The target is an actinobacterial-type integration host factor from Streptomyces.

Target sequence: MPLQELTTSDRARALERGIALRRERARILNDVRSGHTSIGEVLSRSDYTVGRIRVKNLLKALPGIGEVRSRDLLKELGIAEQRRVQGLGVRQRRRILEMFPHGESAR

Starting binder: EPKITITATLDGDTLTLRLETAGEDPETVTLPVRSERIKRFLREKKGKISTKFLEIIASDADPTNATAIASLALASQ

A model of the two together, with the target as the first chain:
Amino acid sequence: MPLQELTTSDRARALERGIALRRERARILNDVRSGHTSIGEVLSRSDYTVGRIRVKNLLKALPGIGEVRSRDLLKELGIAEQRRVQGLGVRQRRRILEMFPHGESAR
Amino acid sequence: EPKITITATLDGDTLTLRLETAGEDPETVTLPVRSERIKRFLREKKGKISTKFLEIIASDADPTNATAIASLALASQ
Repeated sequence: MPLQELTTSDRARALERGIALRRERARILNDVRSGHTSIGEVLSRSDYTVGRIRVKNLLKALPGIGEVRSRDLLKELGIAEQRRVQGLGVRQRRRILEMFPHGESAR
Repeated sequence: EPKITITATLDGDTLTLRLETAGEDPETVTLPVRSERIKRFLREKKGKISTKFLEIIASDADPTNATAIASLALASQ
């Protein structure tokens, strides 16, 4: 039976990093909800944190967009429900930006 | 500061950890737990645990717990 060779501090650091990344993503989504950051500003970033945001959750951060509306928007945009920002194509990004040019709620 | 909630559910020797953050879907991992000390702590906590408590569990030398905590850390990314 192989032994785990990670130190106890290595395991704790990995957990802390994962939790910090989730907290950072949640902060970004809260900024969109409050209007401090536009969806366009988020989509312009190419860092790992933004890349891991699910598009559904990004849309839901916009005022007035709940679970049902976000799923309808994804269907309209041709975006799979589990898609993350890092997996968006150029055309899909453009369509989202055209739909929400300043982070406004869906029409 | 966004809240992170970690819930631990123990069913026999099977531990389910659920990580919740605002605005994202919850993440769930399932792992075996054989340590009676850890099982006792989880039963006393009534399911909800702090990130510091989870880090204490991650610091335990038990290979099954260490692997599961690493899996949760990866799933959190």

All structures and binding outcomes here are computed from models of the interface, and none is measured.

## Variant 1

Q: What do the binder edits L54V, S59Q and S76E do? L54 rests on target L15, S59 grazes target T8 and A12, and S76 meets target G18, R22 and R25.

A: They bring a predicted loss, so the starting design remains the current lead. No reliable pose emerges, though a charged glutamate may be awkward to bury against G18.

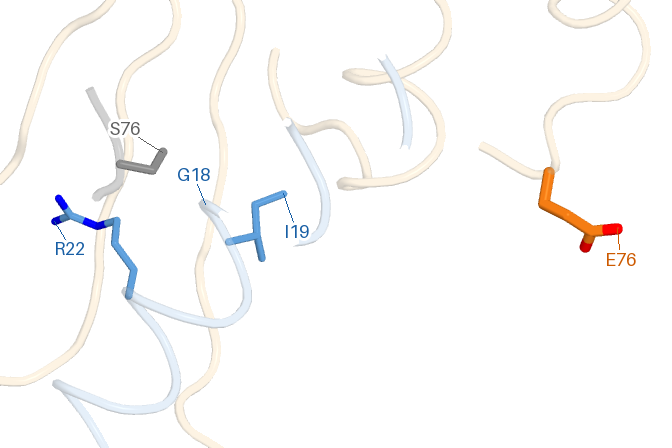
S76E on the earlier pose near target G18, I19 and R22, with the old side chain gray, the new one orange and target residues blue. The close-ups each come from a single predicted structure, whose polar contacts are dashed; the text goes by what most predictions agree on, which may be fewer bonds.

## Variant 2

Q: How about I4V, E24D and E55R? I4 lies against target I19 and R23, E24 forms salt bridges with target R22 and R25, and E55 sits near the like-charged target E16.

A: Together they are predicted to be harmless, and the current lead stays. V4 and D24 keep those partners, probably because each preserves its chemistry. R55 pairs with target E16, yet the variant gains nothing overall.

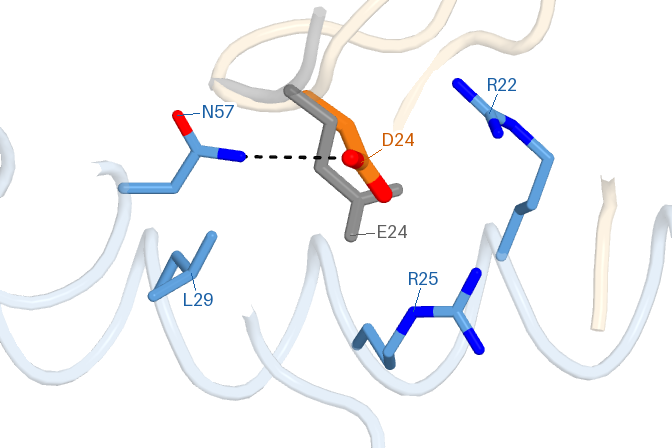
E24D beside target R22 and R25.

## Variant 3

Q: What follows from E24F, A66V and A73R? E24 pairs with the two target arginines, A66 touches target R11, and A73 contacts target A14 and L15.

A: A large predicted loss, with no dependable pose. Phenylalanine cannot form salt bridges, and arginine may crowd a snug nonpolar site.

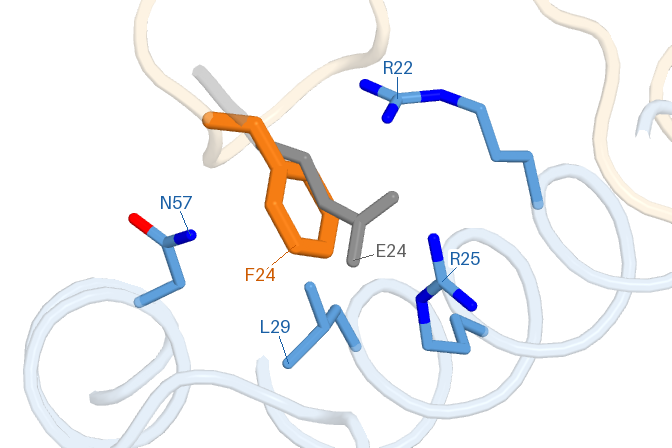
E24F on the earlier pose near target R22 and R25.

## Variant 4

Q: And I4W, E24S and E55Y? The old residues meet target I19 and R23, bridge target R22 and R25, and neighbor target E16, respectively.

A: The variant is predicted to bind far worse, and its placement is uncertain. Losing the acid at 24 is again a suspect, as are two bulky rings.

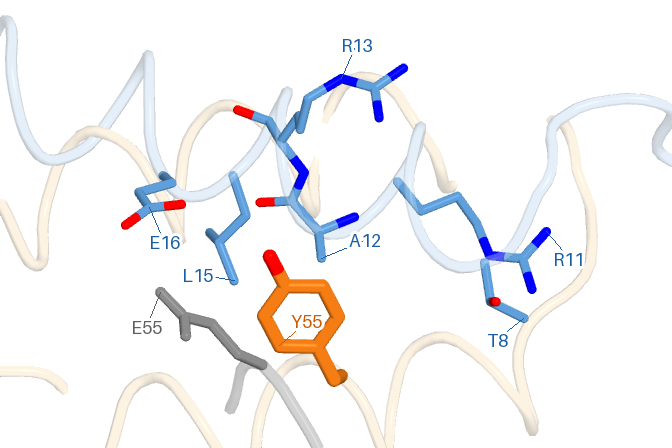
E55Y on the earlier pose near target A12, L15 and E16.

## Variant 5

Q: What comes of K3L, E55A and S59E? K3 has no stable partner, E55 is close to target E16, and S59 skims target T8 and A12.

A: A predicted gain, making this the current lead. Binder L3 packs against target R23, A26 and R27, partly replacing contacts from binder E1 and P2. E59 settles on target T8 and A12, while A55 removes a like charge. Leucine plausibly suits the nonpolar stems of the arginines, but the three edits share the credit.

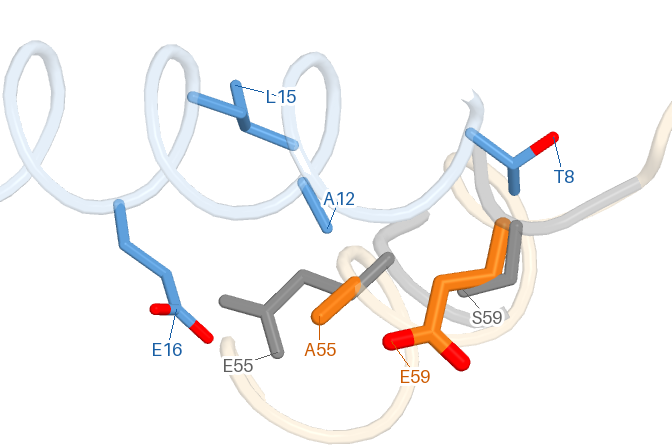
E55A and S59E beside target T8, A12 and E16.

## Variant 6

Q: Where do E59W, A61G and Q77S take us? E59 sits on target T8 and A12, A61 brushes target T8 and R11, and Q77 now just reaches target R52.

A: The predicted effect is negative. S77 makes backbone hydrogen bonds with target R52 and R84, but W59 lets go of T8, G61 has no lasting contact, and binder helix 3 loses packing on target L3, A14 and L15. That packing may matter more than the added bonds.

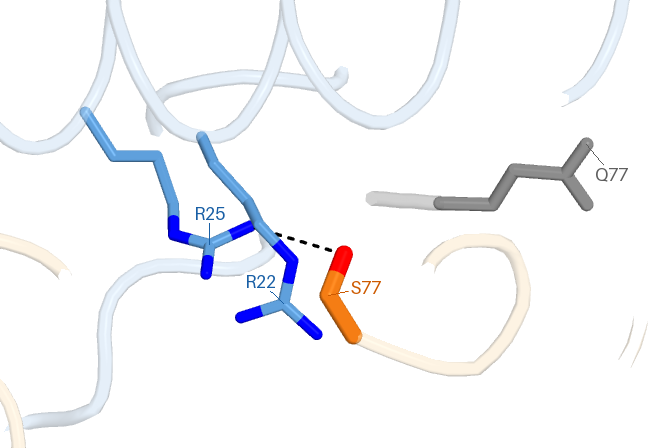
Q77S near target R22 and R25, with the old binder laid onto the new pose.

## Variant 7

Q: Do G23N, L54I and A73I change things? G23 grazes target L29, R33 and N57, L54 rests on target L15, and A73 touches target A14.

A: The variant underperforms badly in silico. N23 hydrogen-bonds to target N30 and R33, and I73 shifts to target G18, I19 and R22. However, I54 and binder L72 both loosen from target L15, suggesting that the isoleucines disturb the fit there.

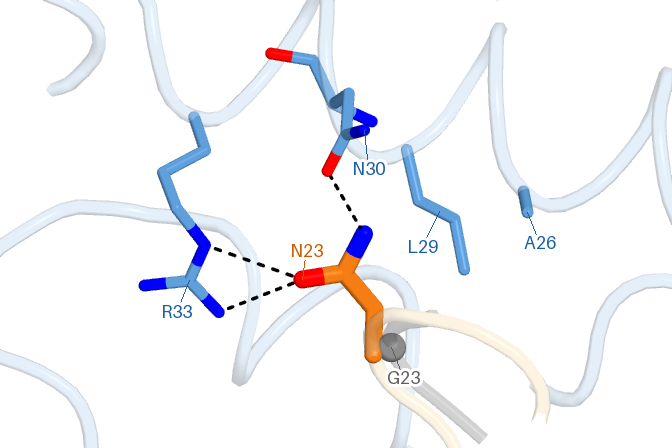
G23N beside target L29, N30 and R33.

## Variant 8

Q: What about T21S, G23A and A70G? T21 leans on target R22, G23 skirts target L29, R33 and N57, and A70 contacts target L3.

A: The predicted effect is strongly negative, and no trustworthy pose results. The loop may need glycine's flexibility at 23, while glycine at 70 could weaken its helix.

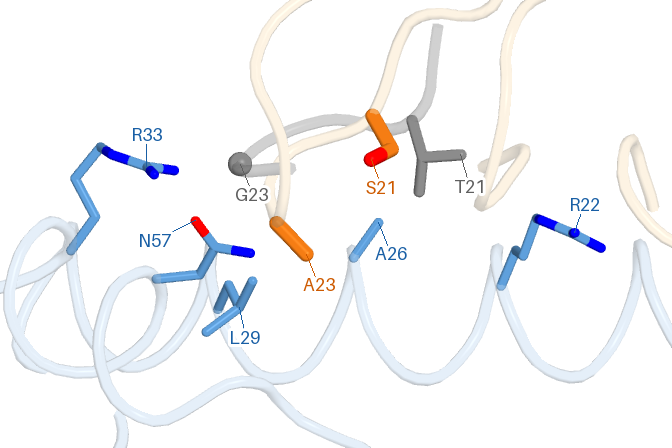
G23A and T21S on the earlier pose near target R22, A26 and L29.

## Variant 9

Q: How do T21I, A22Q and A70I fare? T21 touches target R22, A22 lightly meets target A26, L29 and N30, and A70 lies against target L3.

A: They are predicted to be harmful. I21 retains R22, Q22 stays peripheral, and I70 moves to target R11. Contacts along helix 3 are reshuffled, but the cause of the loss is unclear.

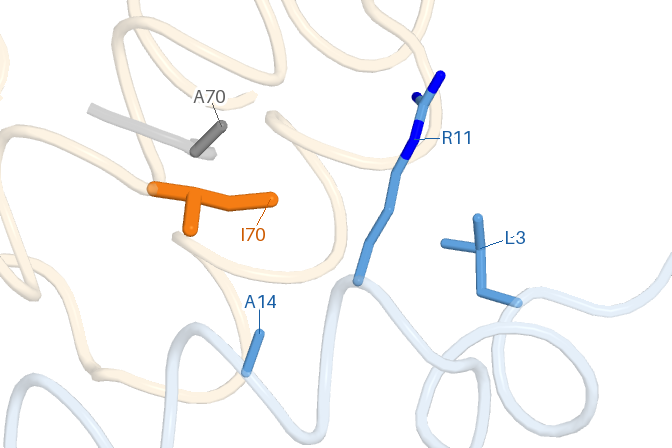
A70I beside target L3, R11 and A14.

## Variant 10

Q: What happens with L19M, A66D and L72D? L19 packs against target I19 and R22, A66 grazes target R11, and L72 covers target L15 while its backbone bonds to target R22.

A: A large predicted loss, without a credible pose. Aspartate at 72 is a likely contributor, since it replaces a hydrophobic partner for L15 with a charge.

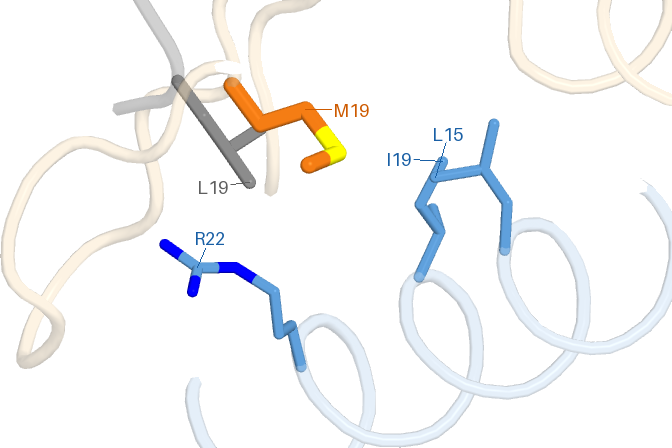
L19M beside target L15, I19 and R22.

## Variant 11

Q: And L3V, K45N and N65L? Binder L3 spans target R23, A26 and R27, whereas K45 and N65 have no regular partners.

A: The variant is predicted to bind much worse. None of the new residues holds a contact, although binder P2 picks up target A26 and R27. Valine appears too short to do leucine's job, though the other edits could affect the fold.

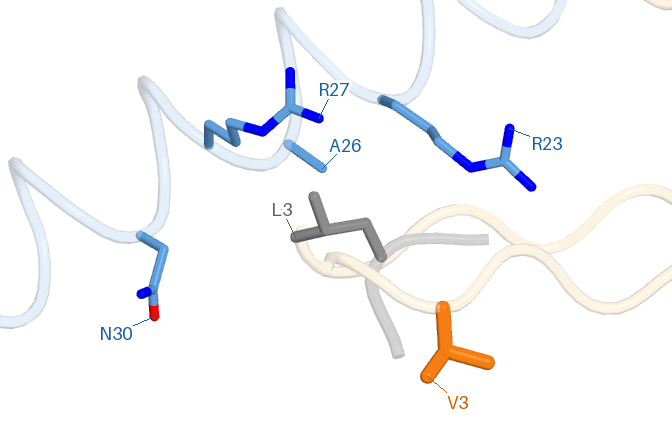
L3V near target R23, A26 and R27.

## Variant 12

Q: What do L19F, L54M and A58G bring? L19 meets target I19 and R22, L54 meets target L15, and A58 meets target A12.

A: A large predicted loss. M54 reaches both L15 and I19, but F19 gives up I19 and G58 makes only glancing contact. Binder L3 and I4 also lose some packing, so the changes may unsettle the wider interface.

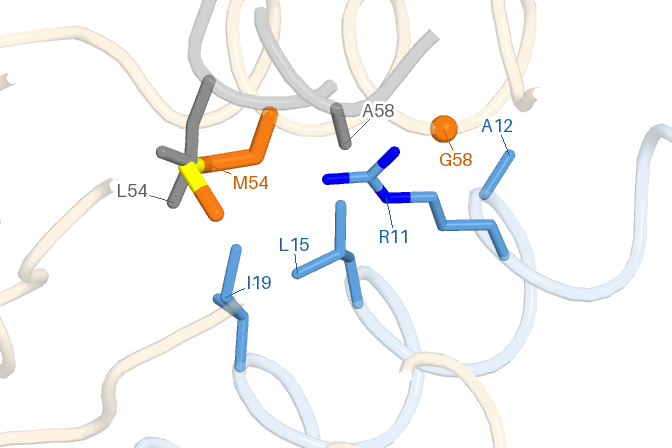
A58G and L54M beside target A12, L15 and I19.

## Variant 13

Q: How does the binder take E1L, T21N and E24K? E1 now has no steady partner, T21 rests on target R22, and E24 pairs with target R25.

A: The edits are predicted to be very harmful, leaving the pose unresolved. Lysine puts positive charge beside the target's arginines, where repulsion is likely.

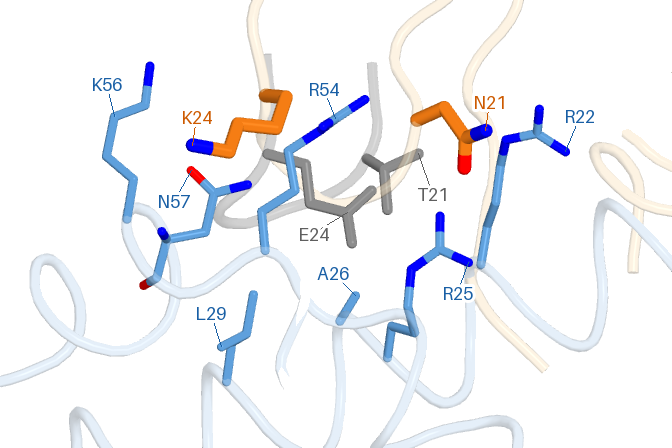
E24K and T21N on the earlier pose near target R22 and R25.

## Variant 14

Q: What of A58W, A70N and L72D? The old residues pack against target A12, L3 and L15, respectively, and L72 also bonds to target R22 through its backbone.

A: The variant falls far behind in silico, with no convincing pose. Tryptophan may not fit in alanine's space, and the other two edits put polar groups against leucines.

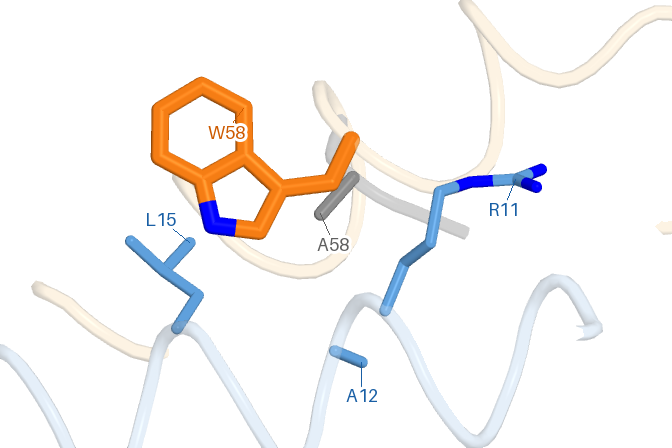
A58W on the earlier pose near target R11, A12 and L15.

## Variant 15

Q: Where do I4F, E59R and T67A leave us? I4 contacts target I19, R22 and R23, E59 contacts target T8 and A12, and T67 now has no consistent partner.

A: With a large predicted loss. F4 and R59 keep the same partners, A67 brushes target L3, and binder L3 loses target R23. These modest shifts do not readily explain the drop.

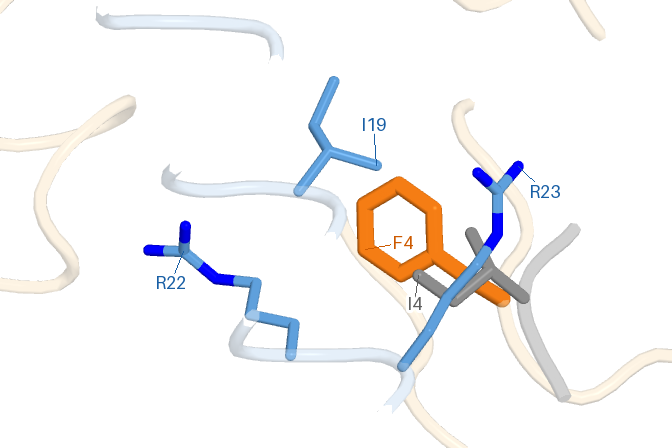
I4F beside target I19, R22 and R23.

## Variant 16

Q: What follows from I4V, A22E and S76L? I4 packs against target I19, R22 and R23, A22 skims target A26, L29 and N30, and S76 now only grazes target R22 and R52.

A: The variant outperforms in silico and becomes the current lead. L76 spreads over target L15, G18, I19 and R22, while V4 releases I19 and E22 stays peripheral. Target R22 gains a hydrogen bond from binder T21 and a salt bridge from binder E24. Leucine probably fills the space left by target G18's lack of a side chain, though no variant tests it alone.

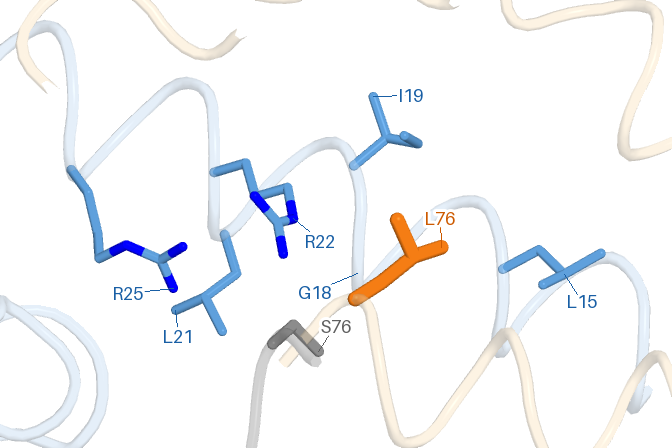
S76L beside target L15, G18, I19 and R22.

## Variant 17

Q: How about T21R, E59V and I69L? T21 hydrogen-bonds to target R22, E59 touches target T8, and I69 lies across target R11 and L15.

A: The predicted effect is sharply negative, and the pose is unreliable. Arginine at 21 would swap a hydroxyl partner for a like charge next to R22.

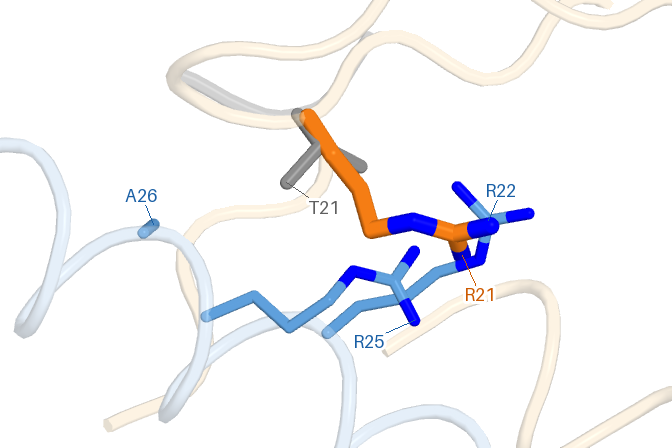
T21R on the earlier pose near target R22, R25 and A26.

## Variant 18

Q: And T21S, L72F and L74E? T21 packs against and hydrogen-bonds to target R22, L72 covers target L15, and L74 has no stable target contact.

A: They are predicted to be helpful, giving a new current lead. S21 keeps both interactions, F72 stays on L15, and E74 makes no steady contact. A few contacts elsewhere disappear, so the reason is uncertain. The ring may cover L15 better, or added negative charge may suit this arginine-rich surface. The loss in variant 8 now seems more likely to stem from its other edits.

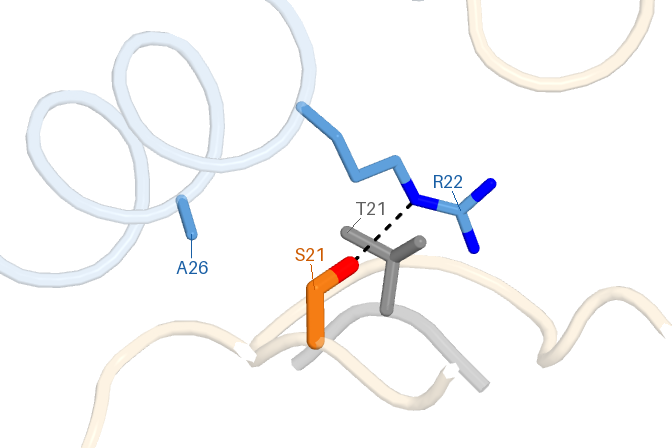
T21S beside target R22 and A26.

## What the target wants

Variant 18 is the best design overall, predicted to bind far better than the start, with a confidently modeled interface. It carries K3L, I4V, T21S, A22E, E55A, S59E, L72F, L74E and S76L.

Final binder: EPLVTITATLDGDTLTLRLESEGEDPETVTLPVRSERIKRFLREKKGKISTKFLAIIAEDADPTNATAIASFAEALQ

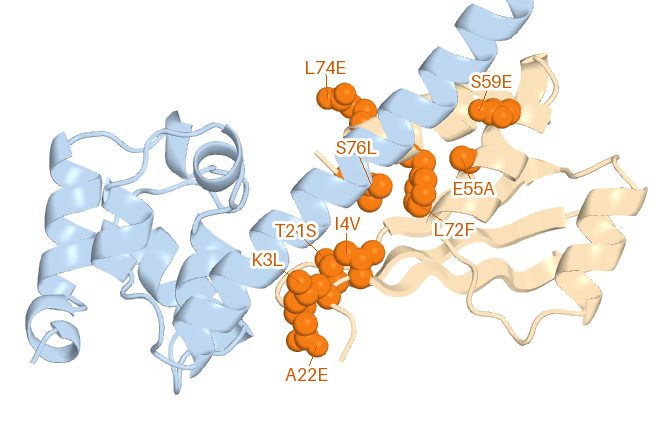
The whole final complex, with the target pale blue, the binder pale orange and side chains that differ from the start as orange spheres.

Because edits came in groups, each preference is an inference. The predictions favor nonpolar cover for the target helix around L15, G18 and I19, supplied by binder L54, I69, F72 and L76, with small alanines at 58, 66 and 73. Further along, they favor leucine at binder position 3 against target R23, A26 and R27, a compact aliphatic residue at 4, and leucine at 19.

Target R22 is the polar hub. The predictions favor a small hydroxyl at binder position 21 and acids at 24 and 27, with 24 also pairing with target R25. They also favor keeping binder G23, and glutamate at 59 against target T8 and A12.

They disfavor removing the acid at binder position 24, positive charge at 21 or 24, charge at 72, 73 or 76, large rings at 4 or 58, and new hydrogen bonds that come at the expense of packing on target L15.